# Reading a Binder Interface, Swap by Swap

The target is an RRM domain-containing protein from the Colletotrichum orchidearum species complex.

Target sequence: MWIRNLPPNVTYNSLLGSIRGMGRVYATHINPPDEAKGHKTAAAKLVFFDLDAAQRFYSMASNPARRFIVQGMVAVVQHNRIKSEACDPGGNLSRALNIKGHPSFVNRRSLLGWFGEFFQYNLDEVVTIMHNEEMGEVRVLFGSYRSQAQAAYMALVRSHPPGQPGSLVWSVRYDHDPCA
Starting design, the first template: VESEILQLMMPAFHGKEPEEFLRLFARARRRGELSPSFLRFLRRQAEARAKTNPAFAELLRMLN

Here is the predicted structure of the unmutated complex.
């Protein structure tokens, strides 16, 4: 799916925050306006996990009575080539992670700094659910599952202590994607 | 500094580079930079692993 006529200052938060009731987002990439070519709007590539979700989104955005609006601008949605459509690797995977653990590590600054040592990512939102002396709980919404939430999940799982199920330093799970 | 100690503790669970973990802990403790809650957390980790992981046996001695 290709989206045109986006605000020049569009963010992953504003774009993905305008998508509700469609489905889980597999990948998102925002292209800023190409000022050298006189372009004044941004564009984005959007891939859902499920083909049904992609069809729902296209139908909504193509309907003159509905429209897809991002930051007050009416966006134009086009089909991508079929090879760019999502592969569905599993039903519970998501661009959203819920992370619990010691508050000295399970917090926005520490998690984002640590992830940045391993891979590049784009953020939609980071929500601090709990932060006290004993527990941190954070929800991280990446722009993409592909190579972003998946990479973060794997990094956290690989850091778990071996053979110590009752003494987890932190835990991670895939969480609900607000776009669904 | 507590976050940095936890980040170094991750490879130490697997026996990798435990000396950096222990040096940072010792320095931070001497400087009074570690909260009581963090020290209790590290003690729980050390107690769970001291019998099978030498770095955590050393950590436990430092905490006592």
């Amino acid at each position: 799916m290709w989206i045109r006529n986006l605000p020049p200052n569009v963010t992953y938060n504003s774009l993905l925050g305008s998508i509700r009731g469609m489905g889980r987002v597999y990948a998102t990439h925002i292209n800023p306006p190409d000022e050298a070519k006189g372009h004044k709007t941004a564009a984005a590539k959007l891939v859902f996990f499920d083909l049904d979700a992609a069809q729902r989104f296209y139908s909504m955005a193509s309907n003159p009575a509905r429209r897809f609006i991002v930051q007050g601008m009416v966006a134009v949605v086009q089909h991508n080539r079929i090879k760019s459509e999502a592969c569905d690797p599993g039903g519970n995977l998501s661009r959203a992670l819920n992370i619990k653990g010691h508050p000295s590590f399970v917090n926005r600054r520490s998690l984002l700094g640590w992830f940045g040592e391993f891979f590049q990512y784009n953020l939609d939102e980071v929500v601090t659910i709990m932060h006290n002396e004993e527990m941190g709980e954070v929800r991280v919404l990446f722009g993409s599952y592909r190579s972003q939430a998946q990479a973060a999940y794997m990094a956290l799982v690989r850091s778990h202590p071996p053979g110590q199920p009752g003494s987890l330093v932190w835990s991670v799970r895939y969480d609900h994607d607000p776009c669904a | 500094v507590e976050s940095e100690i936890l980040q170094l503790m991750m490879p130490a669970f697997h026996g990798k580079e435990p000396e950096e973990f222990l040096r940072l802990f010792a320095r931070a403790r001497r400087r009074g930079e570690l909260s009581p809650s963090f020290l209790r957390f590290l003690r729980r980790q050390a107690e769970a692993r001291a019998k099978t992981n030498p770095a955590f046996a050393e950590l436990l001695r430092m905490l006592n």

Nothing here has been tested at the bench: the structures and every effect on binding are a model's predictions.

## 1. Swaps at positions 2, 37 and 48

What does p.Glu2Pro + p.Ser37Asn + p.Ala48Asp do, with the first swap in the binder's helix 1 and the others in helix 3?

The candidate is far less likely to bind, by the model, so the template stays as it is. There, Glu2 hydrogen-bonds to the target's Ser104, the side chain of Ser37 hydrogen-bonds to the backbone of the target's Glu133, and Ala48 only grazes Gln164 and Ser167. The model offers no pose for the candidate that can be trusted. Asn37 is bulkier than serine and may fit less well, but the three swaps are not separated.

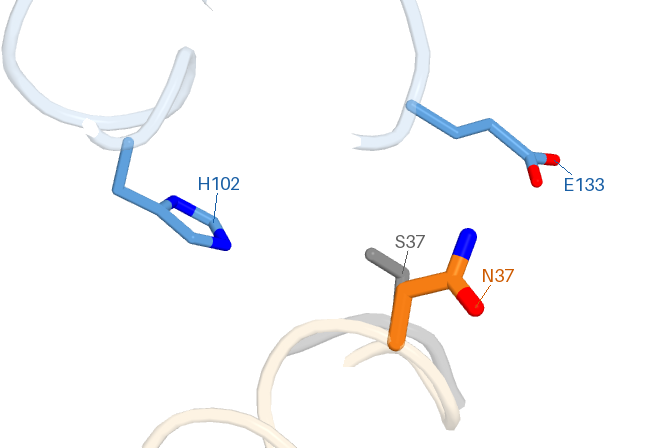
Close-up of p.Ser37Asn laid onto the earlier design's pose, with the old side chain in gray, the new one in orange, and the target's His102 and Glu133 in blue. Dashes in these pictures mark polar contacts in a single prediction; the text goes by what most predictions agree on, which may be fewer bonds.

## 2. Swaps at positions 6, 45 and 48

How does the template respond to p.Leu6Ala in helix 1 together with p.Gln45Glu + p.Ala48Gly in helix 3?

It ranks lower, and the template is kept. Leu6 lies against the target's His102, Ser104 and Phe105, while Gln45 makes only slight contact with Ser167 and Val169, and Ala48 with Gln164 and Ser167. How the new residues sit is unclear, as the predicted pose is unreliable. Alanine is smaller than leucine, so it probably covers less of the target's surface at position 6; the other two swaps may also contribute.

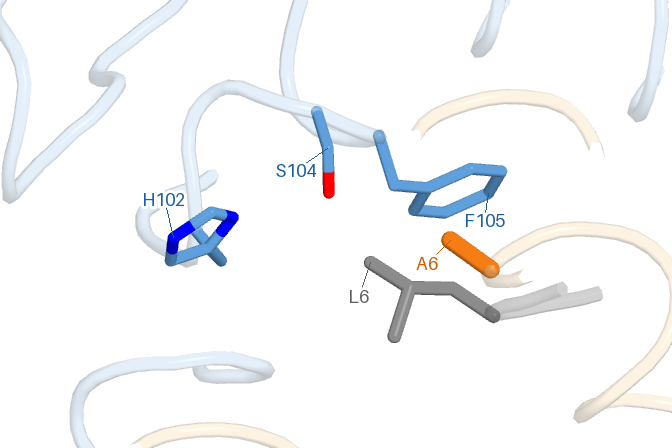
Close-up of p.Leu6Ala, with the target's His102, Ser104 and Phe105.

## 3. Swaps at positions 10, 45 and 49

Can helix 1 take p.Met10Trp while helix 3 takes p.Gln45Trp + p.Arg49Pro?

The predicted effect is negative, and the template does not change. Met10 nestles among the target's Phe105, Trp114, Ser159 and Trp170. Arg49 rests on Pro161, and Gln45 has light contact with Ser167 and Val169. No dependable pose shows what the replacements touch. One likely problem is Pro49, since proline tends to disrupt a helix, though two bulky tryptophans arrive with it and any of the three could matter.

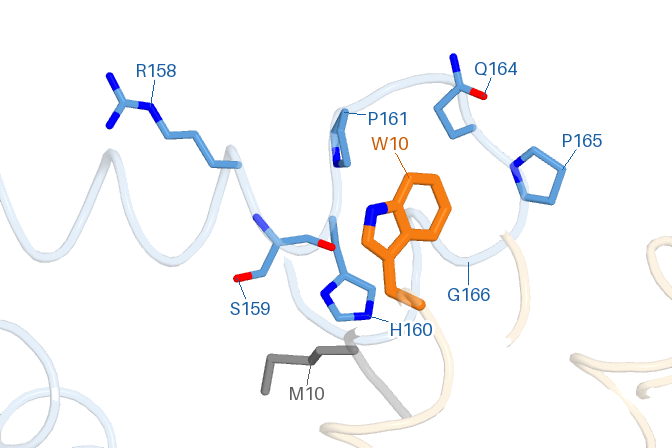
Close-up of p.Met10Trp, with target residues including Ser159, His160, Pro161 and Gln164.

## 4. Swaps at positions 9, 13 and 49

What follows from p.Met9Phe + p.Phe13Tyr in helix 1 and p.Arg49Tyr in helix 3?

Predicted affinity decreases, leaving the template in place. In it, Phe13 sits against the target's Pro161 and Val169, Arg49 also leans on Pro161, and Met9 just reaches Val169. The candidate's own contacts cannot be read with confidence. Tyrosine is close in shape to phenylalanine but adds a polar hydroxyl, which may suit the nonpolar surroundings of position 13 less well. That is only one of three possible causes.

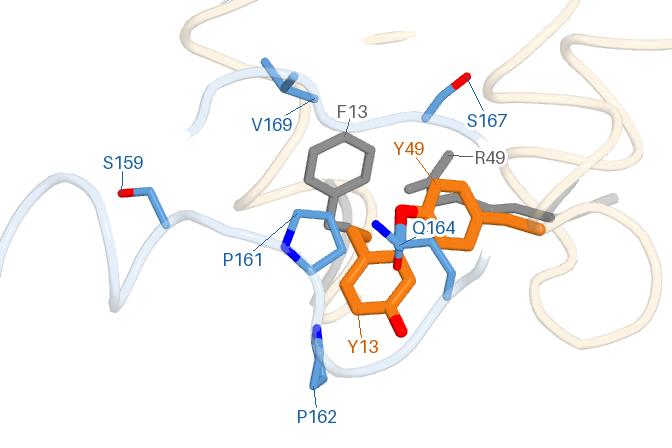
Close-up of p.Phe13Tyr and p.Arg49Tyr, with target residues including Pro161, Pro162 and Val169.

## 5. Swaps at positions 13, 41 and 49

Is there room for change in p.Phe13Ser + p.Phe41Tyr + p.Arg49Glu, one swap in helix 1 and two in helix 3?

This candidate is predicted to destabilize the complex, and the template carries on unchanged. Phe13 covers the target's Pro161 and Val169, Phe41 covers His102 and Val169, and Arg49 touches Pro161. The model does not settle on a pose for the new version. Serine is small and polar, so it probably cannot replace the nonpolar surface of Phe13, but the share owed to each swap is unknown.

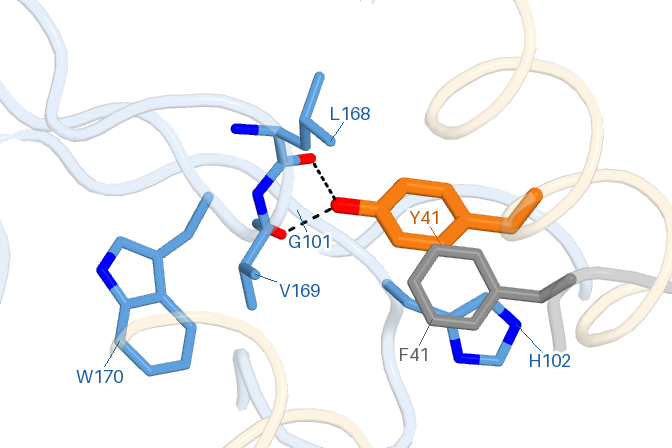
Close-up of p.Phe41Tyr, with target residues including His102, Val169 and Trp170.

## 6. Swaps at positions 3, 10 and 41

How does the interface fare with p.Ser3Asn + p.Met10Gln in helix 1 and p.Phe41Thr in helix 3?

It ranks much lower, and the template holds. Ser3 hydrogen-bonds through its side chain to both the backbone of the target's Ser104 and the side chain of Ser110. Met10 packs among Phe105, Trp114, Ser159 and Trp170, and Phe41 against His102 and Val169. The candidate has no pose firm enough to interpret. Gln10 and Thr41 both put polar groups where nonpolar side chains were, a plausible source of the loss.

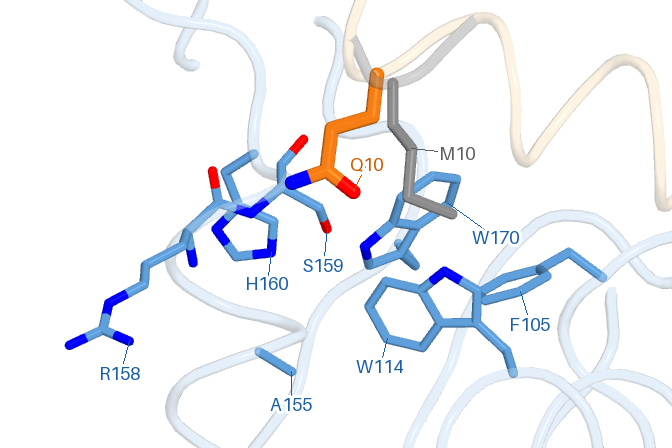
Close-up of p.Met10Gln laid onto the earlier design's pose, with target residues including Phe105, Trp114, Ser159 and Trp170.

## 7. Swaps at positions 2, 6 and 41

What if charge is placed along the interface, with p.Glu2Asp + p.Leu6Glu in helix 1 and p.Phe41Lys in helix 3?

The predicted effect is strongly negative, so the template remains. Glu2 hydrogen-bonds to the target's Ser104, Leu6 packs against His102, Ser104 and Phe105, and Phe41 meets His102 and Val169. What Asp2, Glu6 and Lys41 do instead is not resolved. Charged side chains are costly to bury against nonpolar neighbors, which may explain trouble at positions 6 and 41, without showing which matters more.

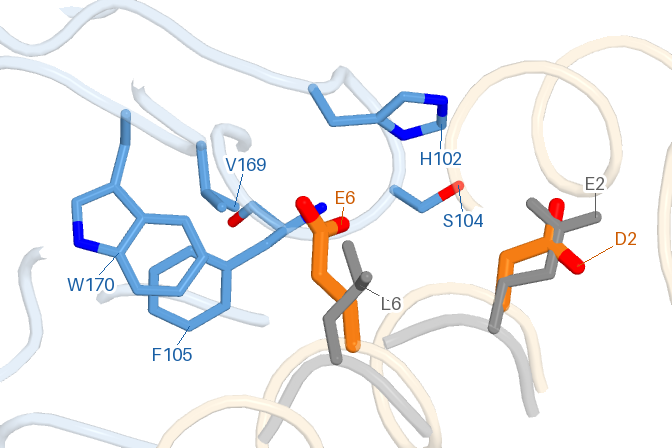
Close-up of p.Glu2Asp and p.Leu6Glu laid onto the earlier design's pose, with target residues including His102, Ser104 and Phe105.

## 8. Swaps at positions 2, 13 and 48

Would more aliphatic side chains serve, as in p.Glu2Leu + p.Phe13Ile in helix 1 and p.Ala48Leu in helix 3?

The candidate is less likely to bind, by the model, and the template is retained. It has Glu2 hydrogen-bonded to the target's Ser104, Phe13 against Pro161 and Val169, and Ala48 at the edge of Gln164 and Ser167. The new arrangement is too uncertain to describe. Isoleucine stays nonpolar but lacks an aromatic ring, so it may cover Pro161 and Val169 less well. The other two swaps could equally be involved.

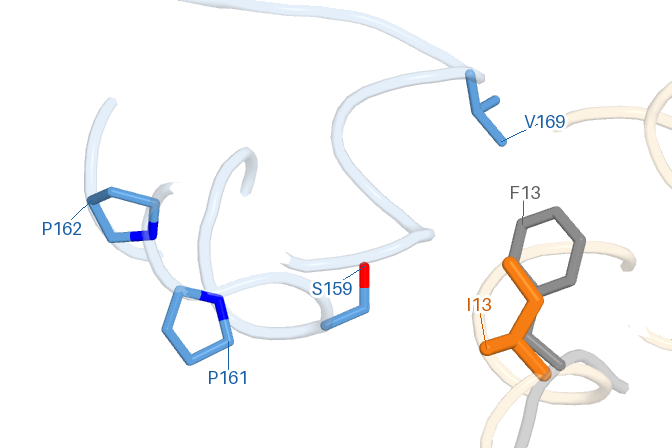
Close-up of p.Phe13Ile, with the target's Ser159, Pro161, Pro162 and Val169.

## 9. Swaps at positions 2, 6 and 7

What becomes of helix 1 when it takes p.Glu2Leu + p.Leu6Tyr + p.Gln7Arg?

Predicted affinity decreases, and the template is not replaced. Its Glu2 hydrogen-bonds to the target's Ser104, Leu6 packs on His102, Ser104 and Phe105, and Gln7 lies along Phe105 and Trp114. No reliable pose is available for Leu2, Tyr6 or Arg7. The contacts do not explain this result, and nothing here separates the three swaps, so it is not evidence against any one of them.

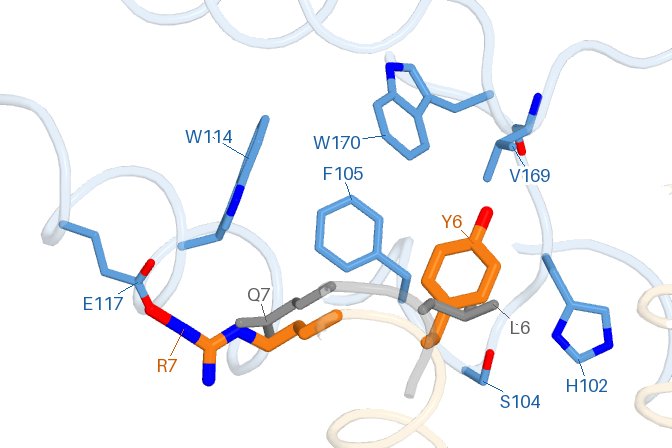
Close-up of p.Leu6Tyr and p.Gln7Arg, with target residues including Phe105, Trp114, Glu117 and Trp170.

## 10. Swaps at positions 2, 13 and 41

Can p.Glu2Lys + p.Phe13Leu in helix 1 be combined with p.Phe41Met in helix 3?

The candidate ranks far lower, and the template stands. Phe13 sits on the target's Pro161 and Val169, Phe41 on His102 and Val169, and Glu2 hydrogen-bonds to Ser104. The model leaves the replacements without a clear position. Leucine and methionine are both nonpolar, so lost aromatic surface is a possible reason, although Glu2Lys also reverses a charge.

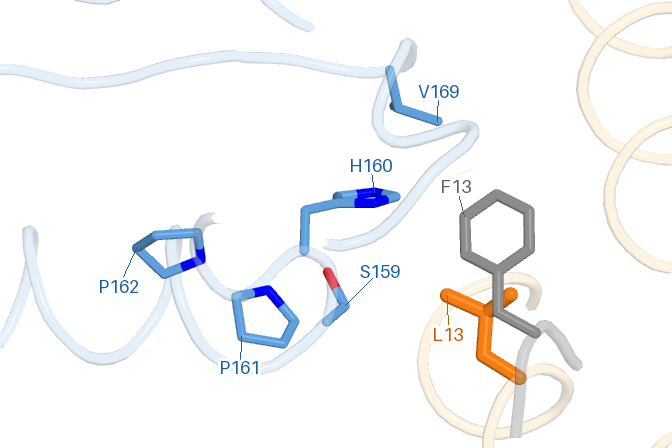
Close-up of p.Phe13Leu, with target residues including Pro161, Pro162 and Val169.

## 11. Swaps at positions 6, 7 and 18

What does p.Leu6Tyr + p.Gln7Lys do in helix 1, with p.Pro18Gly added in helix 2?

The candidate is far more likely to bind, by the model, and becomes the new template, carrying all three swaps forward. Leu6 packed on the target's His102, Ser104 and Phe105; Tyr6 packs on Phe105 and Trp170. Gln7 lay on Phe105 and Trp114; Lys7 keeps Trp114 and forms a salt bridge with Glu117. Glu2 loses its hydrogen bond to Ser104, and position 18 has no steady target contact before or after. The opposite charges of Lys7 and Glu117 probably help, but the gain belongs to the set.

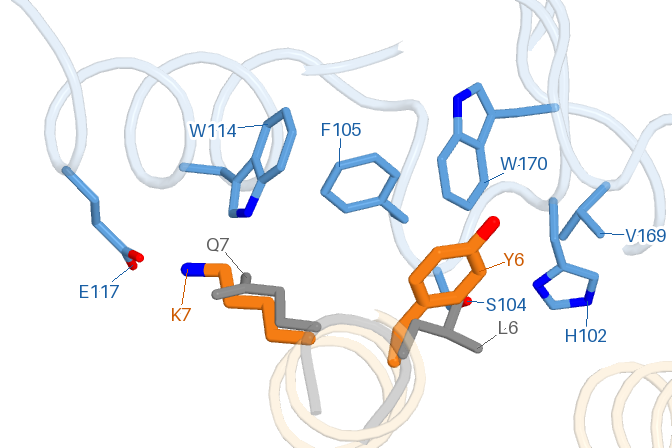
Close-up of p.Leu6Tyr and p.Gln7Lys, with target residues including Phe105, Trp114, Glu117 and Trp170.

## 12. Swaps at positions 6, 13 and 41

How does the new template take p.Tyr6Arg + p.Phe13Trp in helix 1 and p.Phe41Tyr in helix 3?

It is predicted to destabilize the complex severely, so the template is unchanged. Tyr6 packs on the target's Phe105 and Trp170; Phe13 now reaches Trp170 as well as Pro161 and Val169; Phe41 covers His102 and Val169. The candidate's pose is not dependable. Arg6 trades an aromatic ring for a charge, which may weaken packing there, though both other swaps alter contact residues too.

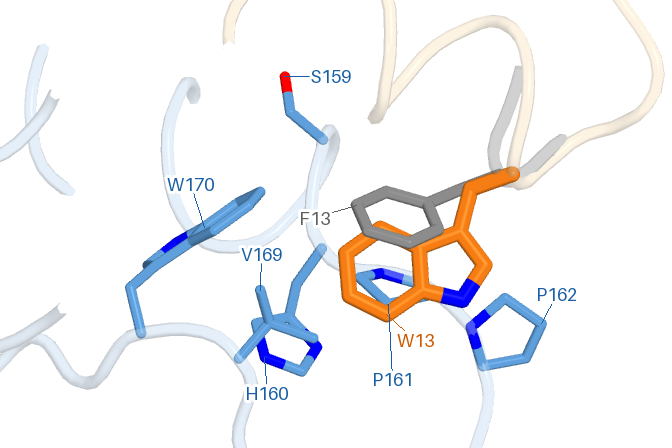
Close-up of p.Phe13Trp laid onto the earlier design's pose, with target residues including Pro161, Val169 and Trp170.

## 13. Swaps at positions 10, 38 and 41

Does the template tolerate p.Met10Phe in helix 1 with p.Phe38Leu + p.Phe41Gln in helix 3?

Predicted affinity decreases sharply, and the template goes forward as before. Met10 packs on the target's Phe105, Trp114 and Trp170, Phe38 on His102 and Ser104, and Phe41 on His102 and Val169. Where the new side chains settle is not known. Gln41 is polar and has no ring, so it probably packs less well than phenylalanine; the effects of Phe10 and Leu38 remain hidden in the combination.

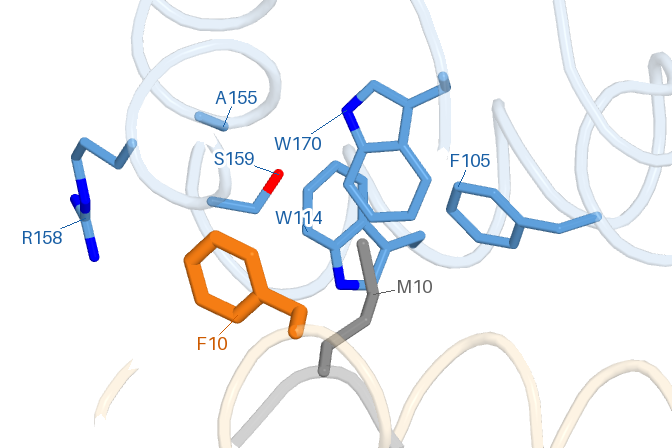
Close-up of p.Met10Phe, with target residues including Phe105, Trp114 and Trp170.

## 14. Swaps at positions 7, 13 and 41

What happens with p.Lys7Gly + p.Phe13Glu in helix 1 and p.Phe41Tyr in helix 3?

The candidate ranks far lower, and the template survives. Lys7 packs on the target's Trp114 and pairs with Glu117, Phe13 lies on Pro161, Val169 and Trp170, and Phe41 on His102 and Val169. The prediction gives no sound view of the altered interface. Glycine has no side chain with which to keep the salt bridge to Glu117, a likely part of the loss, alongside a new charge at position 13.

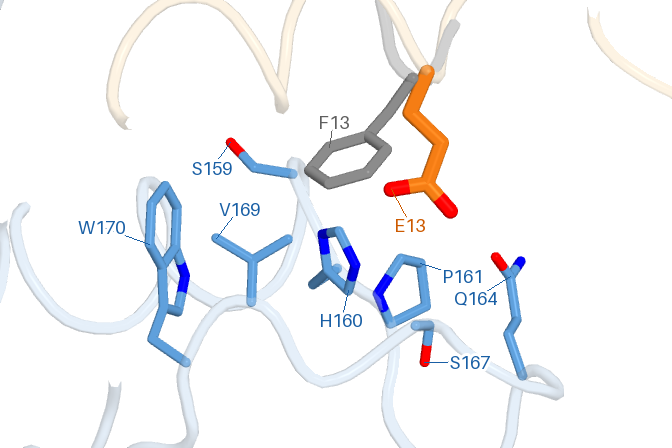
Close-up of p.Phe13Glu, with target residues including Pro161, Val169 and Trp170.

## 15. Swaps at positions 6, 7 and 45

Can greasier side chains do the work, with p.Tyr6Phe + p.Lys7Met in helix 1 and p.Gln45Ile in helix 3?

The predicted effect is strongly negative, and the template is kept. Here the contacts can be compared. Phe6 holds the target's Phe105 and Trp170 and adds Val169; Met7 holds Trp114 and adds Phe105, but the salt bridge to Glu117 is gone. Ile45 still packs on Val169, as Gln45 did. Ser3 gains a side-chain hydrogen bond to the backbone of Ser104, while Phe13 loses Trp170 and His14 loses its hydrogen bond to the backbone of His160. Uncharged Met7 cannot pair with Glu117, which may outweigh the added packing.

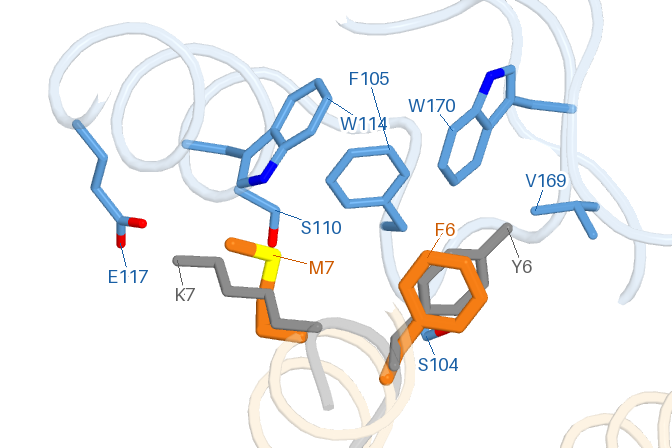
Close-up of p.Tyr6Phe and p.Lys7Met, with target residues including Phe105, Trp114, Glu117 and Trp170.

## 16. Swaps at positions 11, 20 and 52

Do swaps away from the target matter, as in p.Pro11Arg in helix 1, p.Glu20Ala in helix 2 and p.Thr52Ser in a loop?

The candidate ranks higher, and its three swaps join the template. None of these positions has a steady target contact before or after, so the contacts do not explain the gain. Proline fits poorly within helices, so removing Pro11 may help the binder's own fold, but that is a guess about one swap of three.

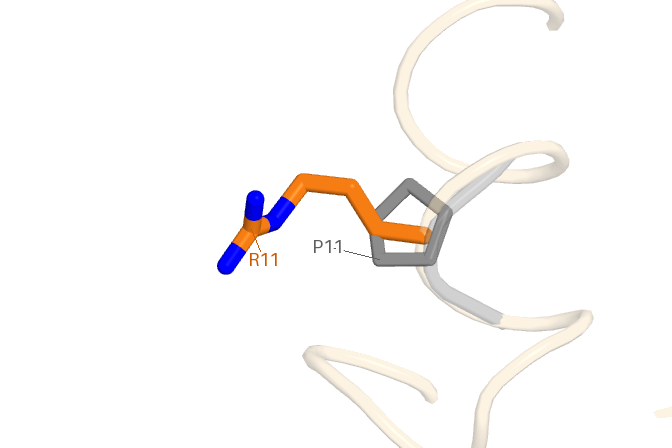
Close-up of p.Pro11Arg, with no target residue close enough to be drawn.

## What this target wants from a binder

The last candidate is the overall best, and is predicted to bind far better than the starting design. It carries Tyr6, Lys7, Arg11, Gly18, Ala20 and Ser52.

Final design: VESEIYKLMMRAFHGKEGEAFLRLFARARRRGELSPSFLRFLRRQAEARAKSNPAFAELLRMLN

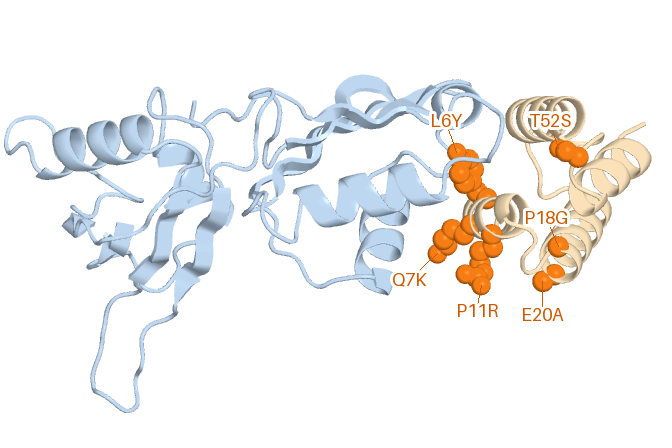
The whole final complex, with the target in pale blue, the binder in pale orange, and the side chains that differ from the start as orange spheres.

The predictions favor a two-helix interface. On helix 1, position 6 wants an aromatic side chain against the target's Phe105 and Trp170, with tyrosine the best supported. Position 7 wants lysine, beside Trp114 and paired with Glu117; arginine was tried only in a different combination, so it stays open. Position 10 favors methionine, and position 13 phenylalanine, against Pro161, Val169 and Trp170. His14 adds side-chain hydrogen bonds to the backbone of Arg158, Ser159 and His160.

On helix 3, Phe38 and Phe41 cover His102, with Phe41 also on Val169. Ser37 and Arg40 supply polar contacts to Glu134, Gln45 hydrogen-bonds to the backbone of Leu168, and Arg49 rests on Pro161.

The predictions advise against polar or charged replacements at positions 10, 13 and 41, and against losing the positive charge at position 7. Even conservative swaps at 13 and 41 appear only in candidates that rank lower, but always in company, so the blame stays shared. The hydrogen bond from Glu2 to Ser104 seems dispensable, since the design improves without it. Finally, positions away from the target deserve attention too, even when contacts cannot say why.